Interviewer: The target is a Flavobacterium T9SS type A sorting domain-containing protein, possibly just one domain of it: MSFDVQVAIALSPNPSNGELIKINSNLELDVIELYAVNGQLVQKIEQPTRVGEVYELKNLEKGFYLAKITTGAQSVIKKIIVQ

The starting binder is a nanobody, numbered sequentially along its chain: QVQLVESGGGLVQAGDSLRLSCAASGRTFSDYSYGWFRQALGKEREFVAVISSSGGSTYYTDSVKGRFTISRDNAKNTVYLQMNSLKPEDTAVYYCARQVPNVDEYYDLDFAYDYWGQGTQVTVSS

Backbone model:
């Protein structure tokens, strides 16, 4: 079964100033990994805490990031621009 | 869960050919792109090739272009890597991996893949 996890997870604001990025989803997220474009892992959050349907990323430096978000047996990549 | 099982590795001489196979479990094989990576002793795992879910697009690292061909058979849930004109520098453990959707230009990075096989050893003697 193809459930489109890409549609069920939304990040805002994007672009961001990096102070706070909200990840909106009704899914239980298992892991959030932030990578720089060269593939370097910048931050990994296991069993992230949510309030309502919102998970938070805080205090990111300027740059372009790829967020790999894992829920169950699926992962998706979301692009993040911090400027 | 998805399982990927590679086979077809072995010891060969420079100039020989090998075909690797990757058998994928589950009913979603045709929805995903798949890649081959390799890791030589003491080195980081590196991208080799990727094939789109439809089979219409393929990409290769420069060092294997013209020698390696990635293909897939959706009826058999299998991805292949045909390796021709093998060189000692191709010696590595080869891994099959399932690509996360919508990775765009990042298709050659490890994090773009969510399931990995156990690997199959390819050894090319001079």
């Amino acid at each position: 079964m193809s459930f489109d996890v890409q549609v069920a997870i939304a990040l805002s604001p994007n672009p961001s100033n990096g102070e706070l990025i909200k990840i909106n989803s009704n899914l239980e997220l298992d892991v959030i990994e932030l990578y720089a474009v060269n593939g370097q892992l910048v931050q990994k959050i296991e069993q992230p805490t949510r309030v309502g349907e919102v998970y938070e990323l805080k205090n990111l430096e300027k740059g372009f990031y790829l967020a790999k978000i894992t829920t169950g047996a699926q992962s998706v990549i979301k692009k993040i621009i911090v400027q | 869960q998805v399982q990927l099982v590679e086979s077809g590795g072995g010891l060969v001489q420079a100039g020989d050919s090998l075909r690797l196979s990757c058998a994928a479990s589950g009913r979603t094989f045709s929805d995903y792109s798949y890649g081959w990576f390799r890791q030589a002793l003491g080195k980081e795992r590196e991208f080799v090739a990727v094939i789109s879910s439809s089979g219409g697009s393929t990409y290769y690292t420069d060092s294997v272009k013209g020698r390696f061909t990635i293909s897939r058979d959706n009826a058999k849930n299998t991805v292949y890597l045909q390796m021709n004109s093998l060189k000692p520098e191709d010696t590595a453990v080869y891994y099959c991996a399932r690509q996360v959707p919508n990775v765009d230009e990042y298709y050659d990075l490890d994090f773009a893949y969510d399931y990995w096989g156990q690997g199959t050893q390819v050894t090319v003697s001079s």

What is the site like?

Designer: The target's strands carry Y35, F64, L66, K68, S75, V76, I77 and K79, mixing hydrophobic side chains with lysines. Its loops add V37, N38, G39 and A73, while S2 and Q6 are helical. All structures and binding effects here, however plausible, are computed rather than measured.

Interviewer: What does N102D+F111P do in the binder's CDR3 loop?

Designer: The starting design has no reliable docked position, so its contacts are unknown. This variant is predicted to impair binding and is not reliably placed either.

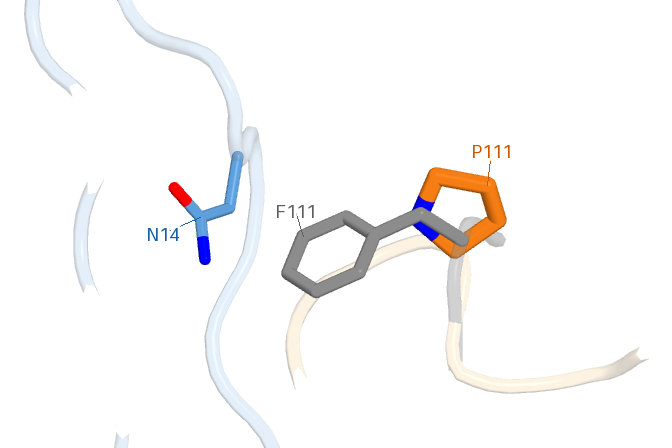
F111P near target N14, superimposed, with the old side chain gray, the new one orange and target residues blue. The close-ups each come from a single predicted structure, whose polar contacts are dashed; the description keeps to bonds found in a majority of the models.

Interviewer: And N102D+Y106F+A112M, also in CDR3?

Designer: It comes out behind the start in the prediction. Its placement is uncertain, so contacts cannot explain why.

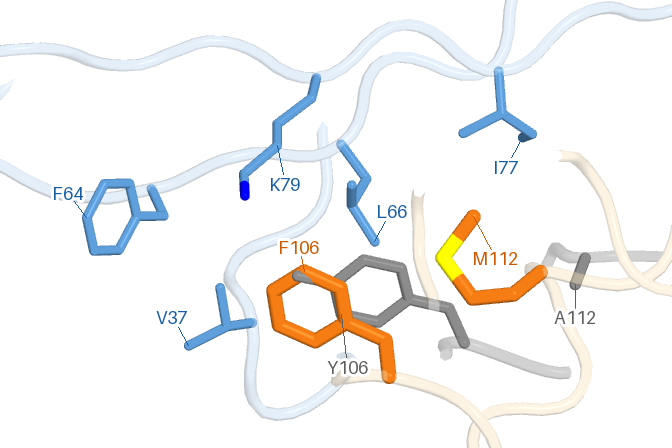
Y106F+A112M with target V37, F64, L66, I77 and K79.

Interviewer: What about T28V+V100M+D114G, which changes CDR1 at 28 as well as CDR3?

Designer: These replacements are predicted to destabilize the complex, again without a trustworthy pose.

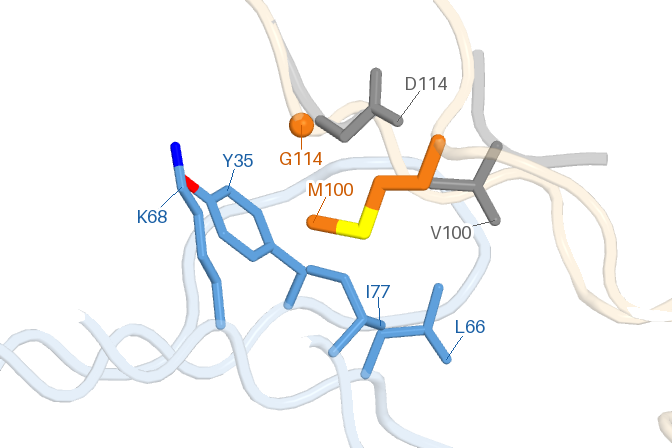
V100M+D114G, superimposed, with target Y35, L66, K68 and I77.

Interviewer: E105T+D114Y removes two negative charges from CDR3. What follows?

Designer: The pair is predicted to be damaging, and the docking stays unresolved.

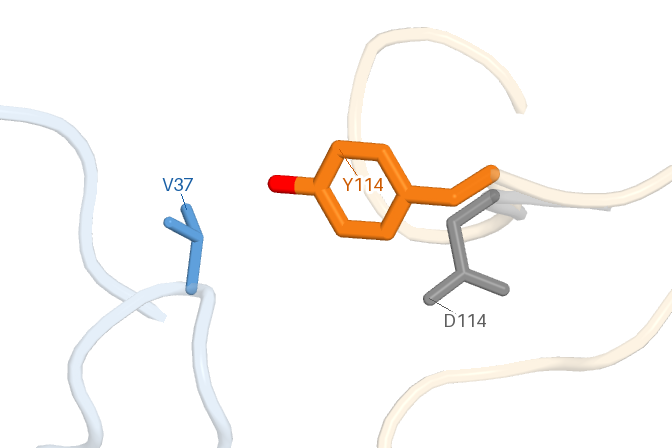
D114Y, superimposed, beside target V37.

Interviewer: How does P101Y+F111I fare, replacing a proline and an aromatic residue in that loop?

Designer: It falls behind in the prediction, with no dependable contacts to interpret.

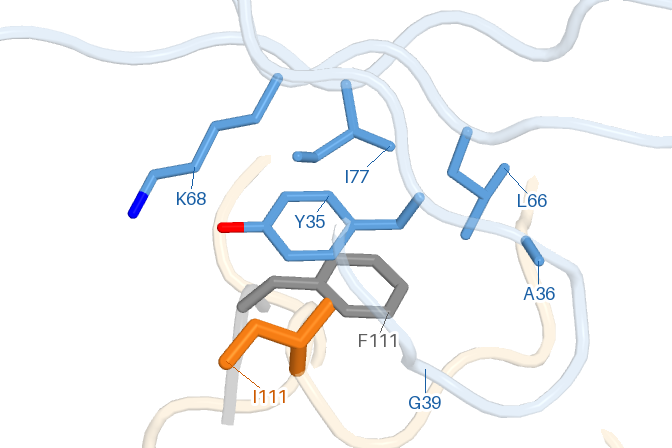
F111I with target Y35, L66, K68 and I77.

Interviewer: And F111M+Y115G, which removes two CDR3 rings?

Designer: That is predicted to impair binding and leaves the position unsettled. The start remains the running best.

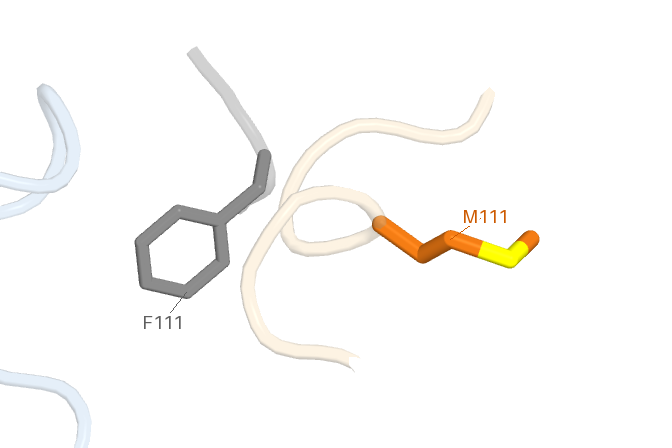
F111M, superimposed, with no target residue near enough to draw.

Interviewer: What happens with V100I+Y106F+D108Y in CDR3?

Designer: The modelled interface improves, and this becomes the running best. A credible pose appears: binder I100 rests against target K68, S75, V76 and I77, binder F106 lies on target V37, L66 and K79, and binder Y108 grazes target V37. Adding a carbon while removing a hydroxyl at 106 and a charge at 108 plausibly suits this hydrophobic face. No replacement earns the credit alone, and Y106F has already appeared in a losing combination.

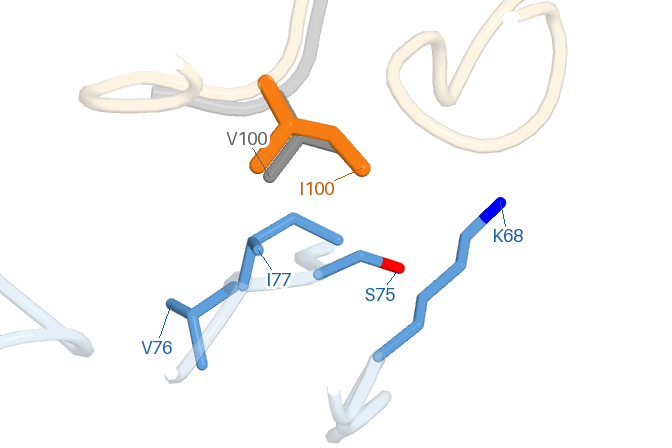
V100I with target K68, S75, V76 and I77.

Interviewer: What does N102D+F111P do on this background?

Designer: Binder N102 only brushes target Q6. Binder F111 lies against target Y35, G39, L66 and I77, and its backbone hydrogen-bonds to target K68. The pair is predicted to be advantageous and is carried forward. Binder D102 lightly contacts target Q6 and K79, while P111 keeps the contact with target Y35 and the backbone bond. Proline may stiffen the loop, and aspartate may complement the lysine. Since the same pair loses on the starting design, any such benefit seems to need the surrounding replacements.

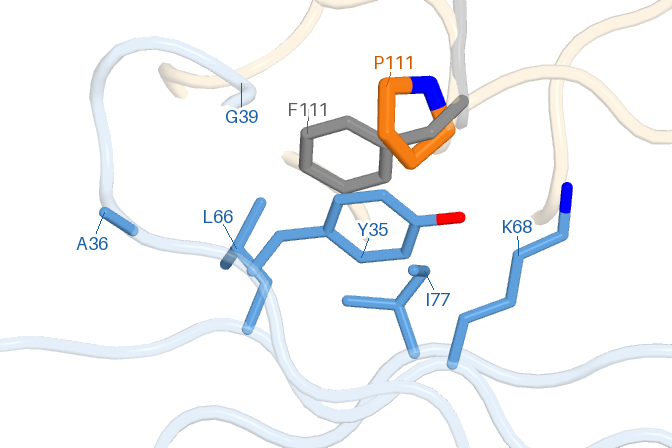
F111P with target Y35, G39, L66, K68 and I77.

Interviewer: What about F106M+Y108W?

Designer: Binder F106 now nestles among target V37, F64, L66 and K79, and binder Y108 hydrogen-bonds to the backbone of target V37. The variant is predicted to destabilize the complex severely, and no reliable pose remains. Flexible methionine may fit the patch less well than a flat ring, and tryptophan is bulkier than tyrosine and lacks its hydroxyl. Either could be responsible.

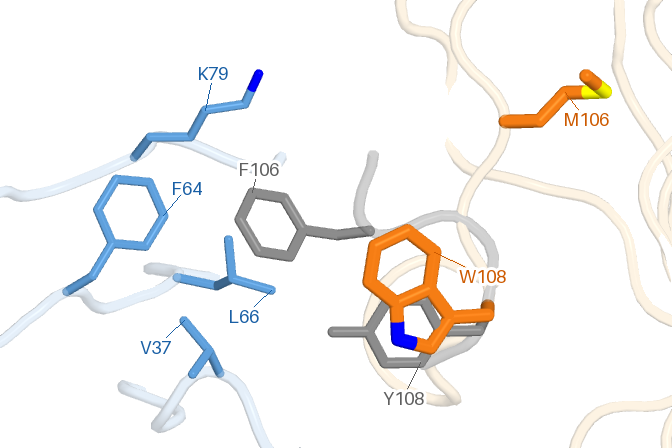
F106M+Y108W, superimposed, with target V37, F64, L66 and K79.

Interviewer: And V103D+D114L, which relocates a negative charge within CDR3?

Designer: Binder V103 leans on target I77, while binder D114 skims target S75. This comes out far behind in the prediction and cannot be placed with confidence. A carboxylate beside isoleucine would probably lose water without gaining a partner, although D114L may contribute too.

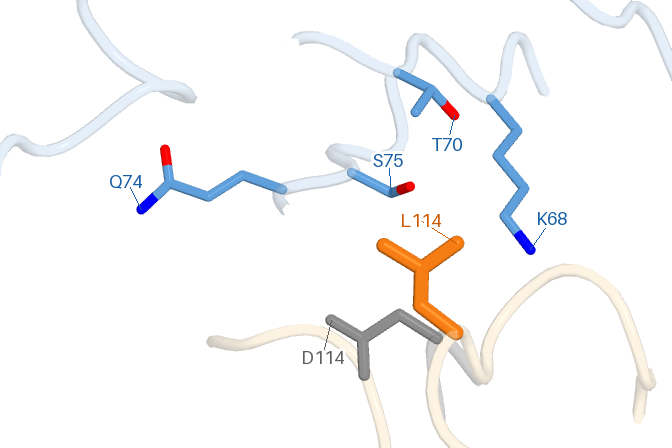
D114L, superimposed, with target K68, T70, Q74 and S75.

Interviewer: How about the binder's Y34M+A112M?

Designer: Neither Y34 in CDR1 nor A112 in CDR3 has a consistent target contact. The modelled interface improves greatly, making this the running best. Binder M112 reaches target L66 and I77, both of which binder F111 covers before its change to proline. Binder L109 also gains contact with target N38, while V103 leaves target I77. Methionine probably fills hydrophobic space beyond alanine's reach. Binder M34 still makes no steady contact, but an indirect effect cannot be excluded.

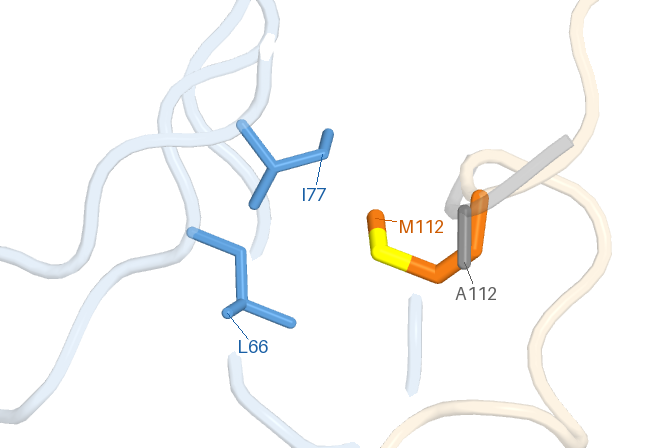
A112M with target L66 and I77.

Interviewer: What comes of L109N+M112L?

Designer: Binder L109 sits against target N38 and G39, and M112 against target L66 and I77. The pair is predicted to be highly damaging, and the docking becomes uncertain. Asparagine gives up nonpolar surface, and leucine, though hydrophobic, is branched and shorter than methionine, so it may not reach the same space.

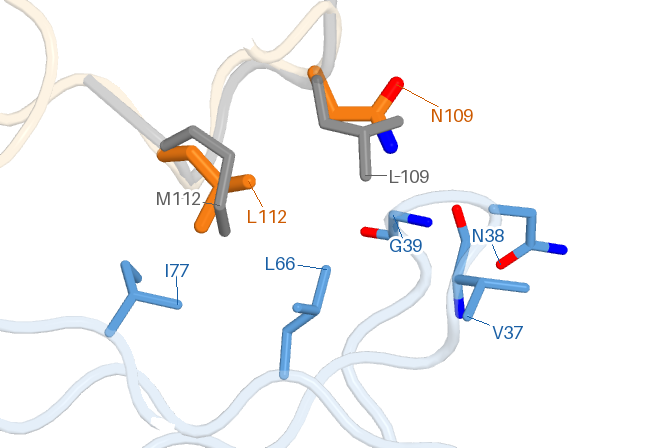
L109N+M112L, superimposed, with target N38, G39, L66 and I77.

Interviewer: And F106Y+P111L?

Designer: Binder F106 occupies the patch of target V37, F64, L66 and K79, while P111 touches target Y35 and bonds through its backbone to target K68. The variant is predicted to impair binding sharply, leaving no convincing pose. The restored hydroxyl may be costly to bury, or leucine may alter the loop's shape. Their effects cannot be separated.

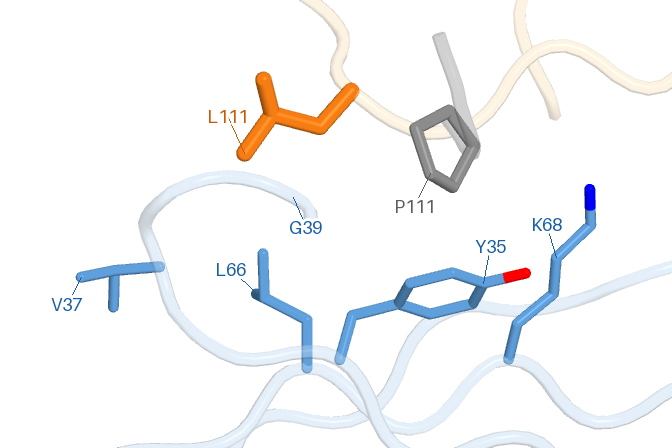
P111L, superimposed, with target Y35, V37, G39, L66 and K68.

Interviewer: What does Y32L+D102Y+Y108L do across CDR1 and CDR3?

Designer: Binder Y32, D102 and Y108 make only glancing contacts in the running best, with target S2, Q6 and V37 respectively. The modelled interface deteriorates greatly and loses its defined pose. Such light contacts do not explain so large an effect; loop shape or charge may be involved.

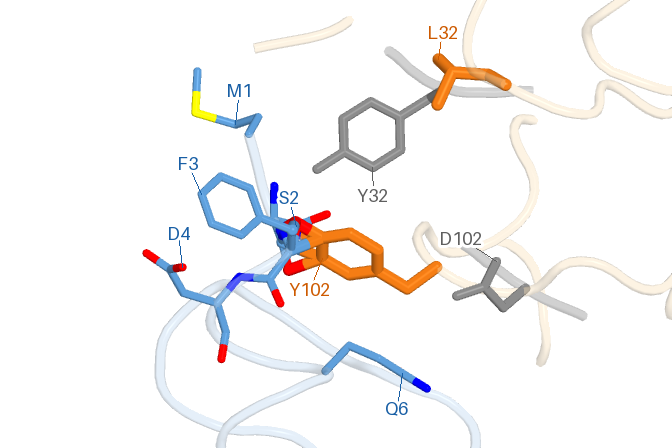
Y32L+D102Y with target M1, S2, F3, D4 and Q6.

Interviewer: And F106L+Y113F?

Designer: Binder F106 covers target V37, F64, L66 and K79, whereas binder Y113 just reaches target K68. The prediction puts this variant far behind. The binder shifts, and neither new residue holds a steady contact. Binder Y107 moves onto target L66 and I77, and E105 onto target K79. However, the binder loses D104's salt bridge to target K79, L109's contact with target N38, and Y115's hydrogen bond to the backbone of target A73. This suggests that the ring at 106 helps hold the loop in position, though Y113F may share the blame.

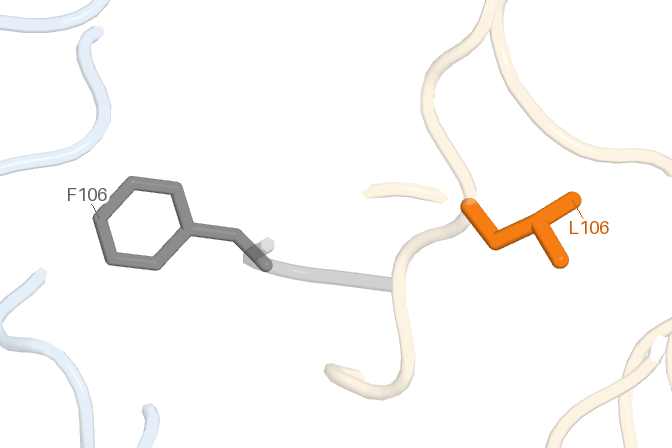
F106L, superimposed, with no target residue near enough to draw.

Interviewer: What about Y32I+Y108S?

Designer: Binder Y32 brushes target S2, and Y108 brushes target V37. The pair is predicted to destabilize the complex strongly, with no dependable placement. Contacts again explain little. Every variant replacing Y108 loses heavily, but each also changes something else.

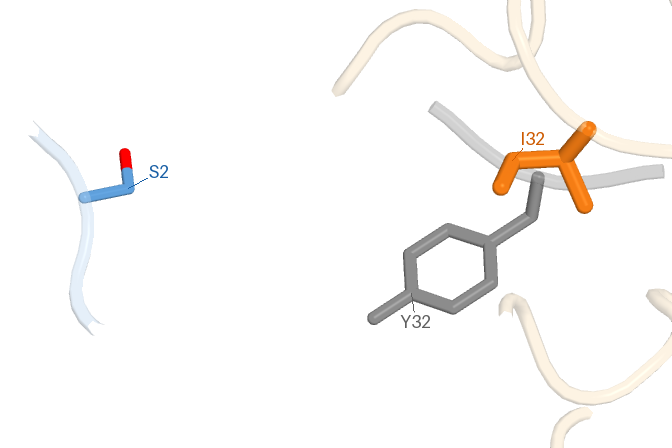
Y32I beside target S2.

Interviewer: Which design is best overall?

Designer: The one carrying Y34M+V100I+N102D+Y106F+D108Y+F111P+A112M. It comes out far ahead of the start in the prediction, with a confidently modelled interface. Its sequence is: QVQLVESGGGLVQAGDSLRLSCAASGRTFSDYSMGWFRQALGKEREFVAVISSSGGSTYYTDSVKGRFTISRDNAKNTVYLQMNSLKPEDTAVYYCARQIPDVDEFYYLDPMYDYWGQGTQVTVSS

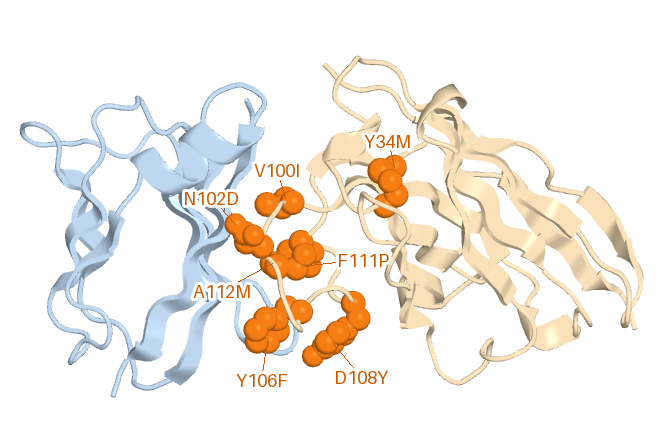
The whole final complex, with the target pale blue, the binder pale orange and side chains that differ from the start as orange spheres.

Interviewer: So what does this target want from a binder?

Designer: The predictions favor a CDR3 that spreads well-fitted hydrophobic side chains over the target's strands. That means isoleucine at 100 against target K68 and S75 to I77, phenylalanine at 106 against target V37, F64, L66 and K79, and a long, flexible methionine at 112 against target L66 and I77. Binder L109 covers target N38 and G39, and P111 meets target Y35 while its backbone bonds to target K68.

Polar contacts complete the modelled interface: binder D104 and E105 form salt bridges with target K79, Y115 hydrogen-bonds to the backbone of target A73, and framework Q1 rests on that same alanine.

The predictions disfavor combinations that swap F106 for methionine, leucine or tyrosine, put leucine at 111 or 112, make 103 or 109 polar, or replace the lightly touching tyrosines at 32 and 108. These preferences all come from grouped replacements, and the same change can fare differently in a different loop.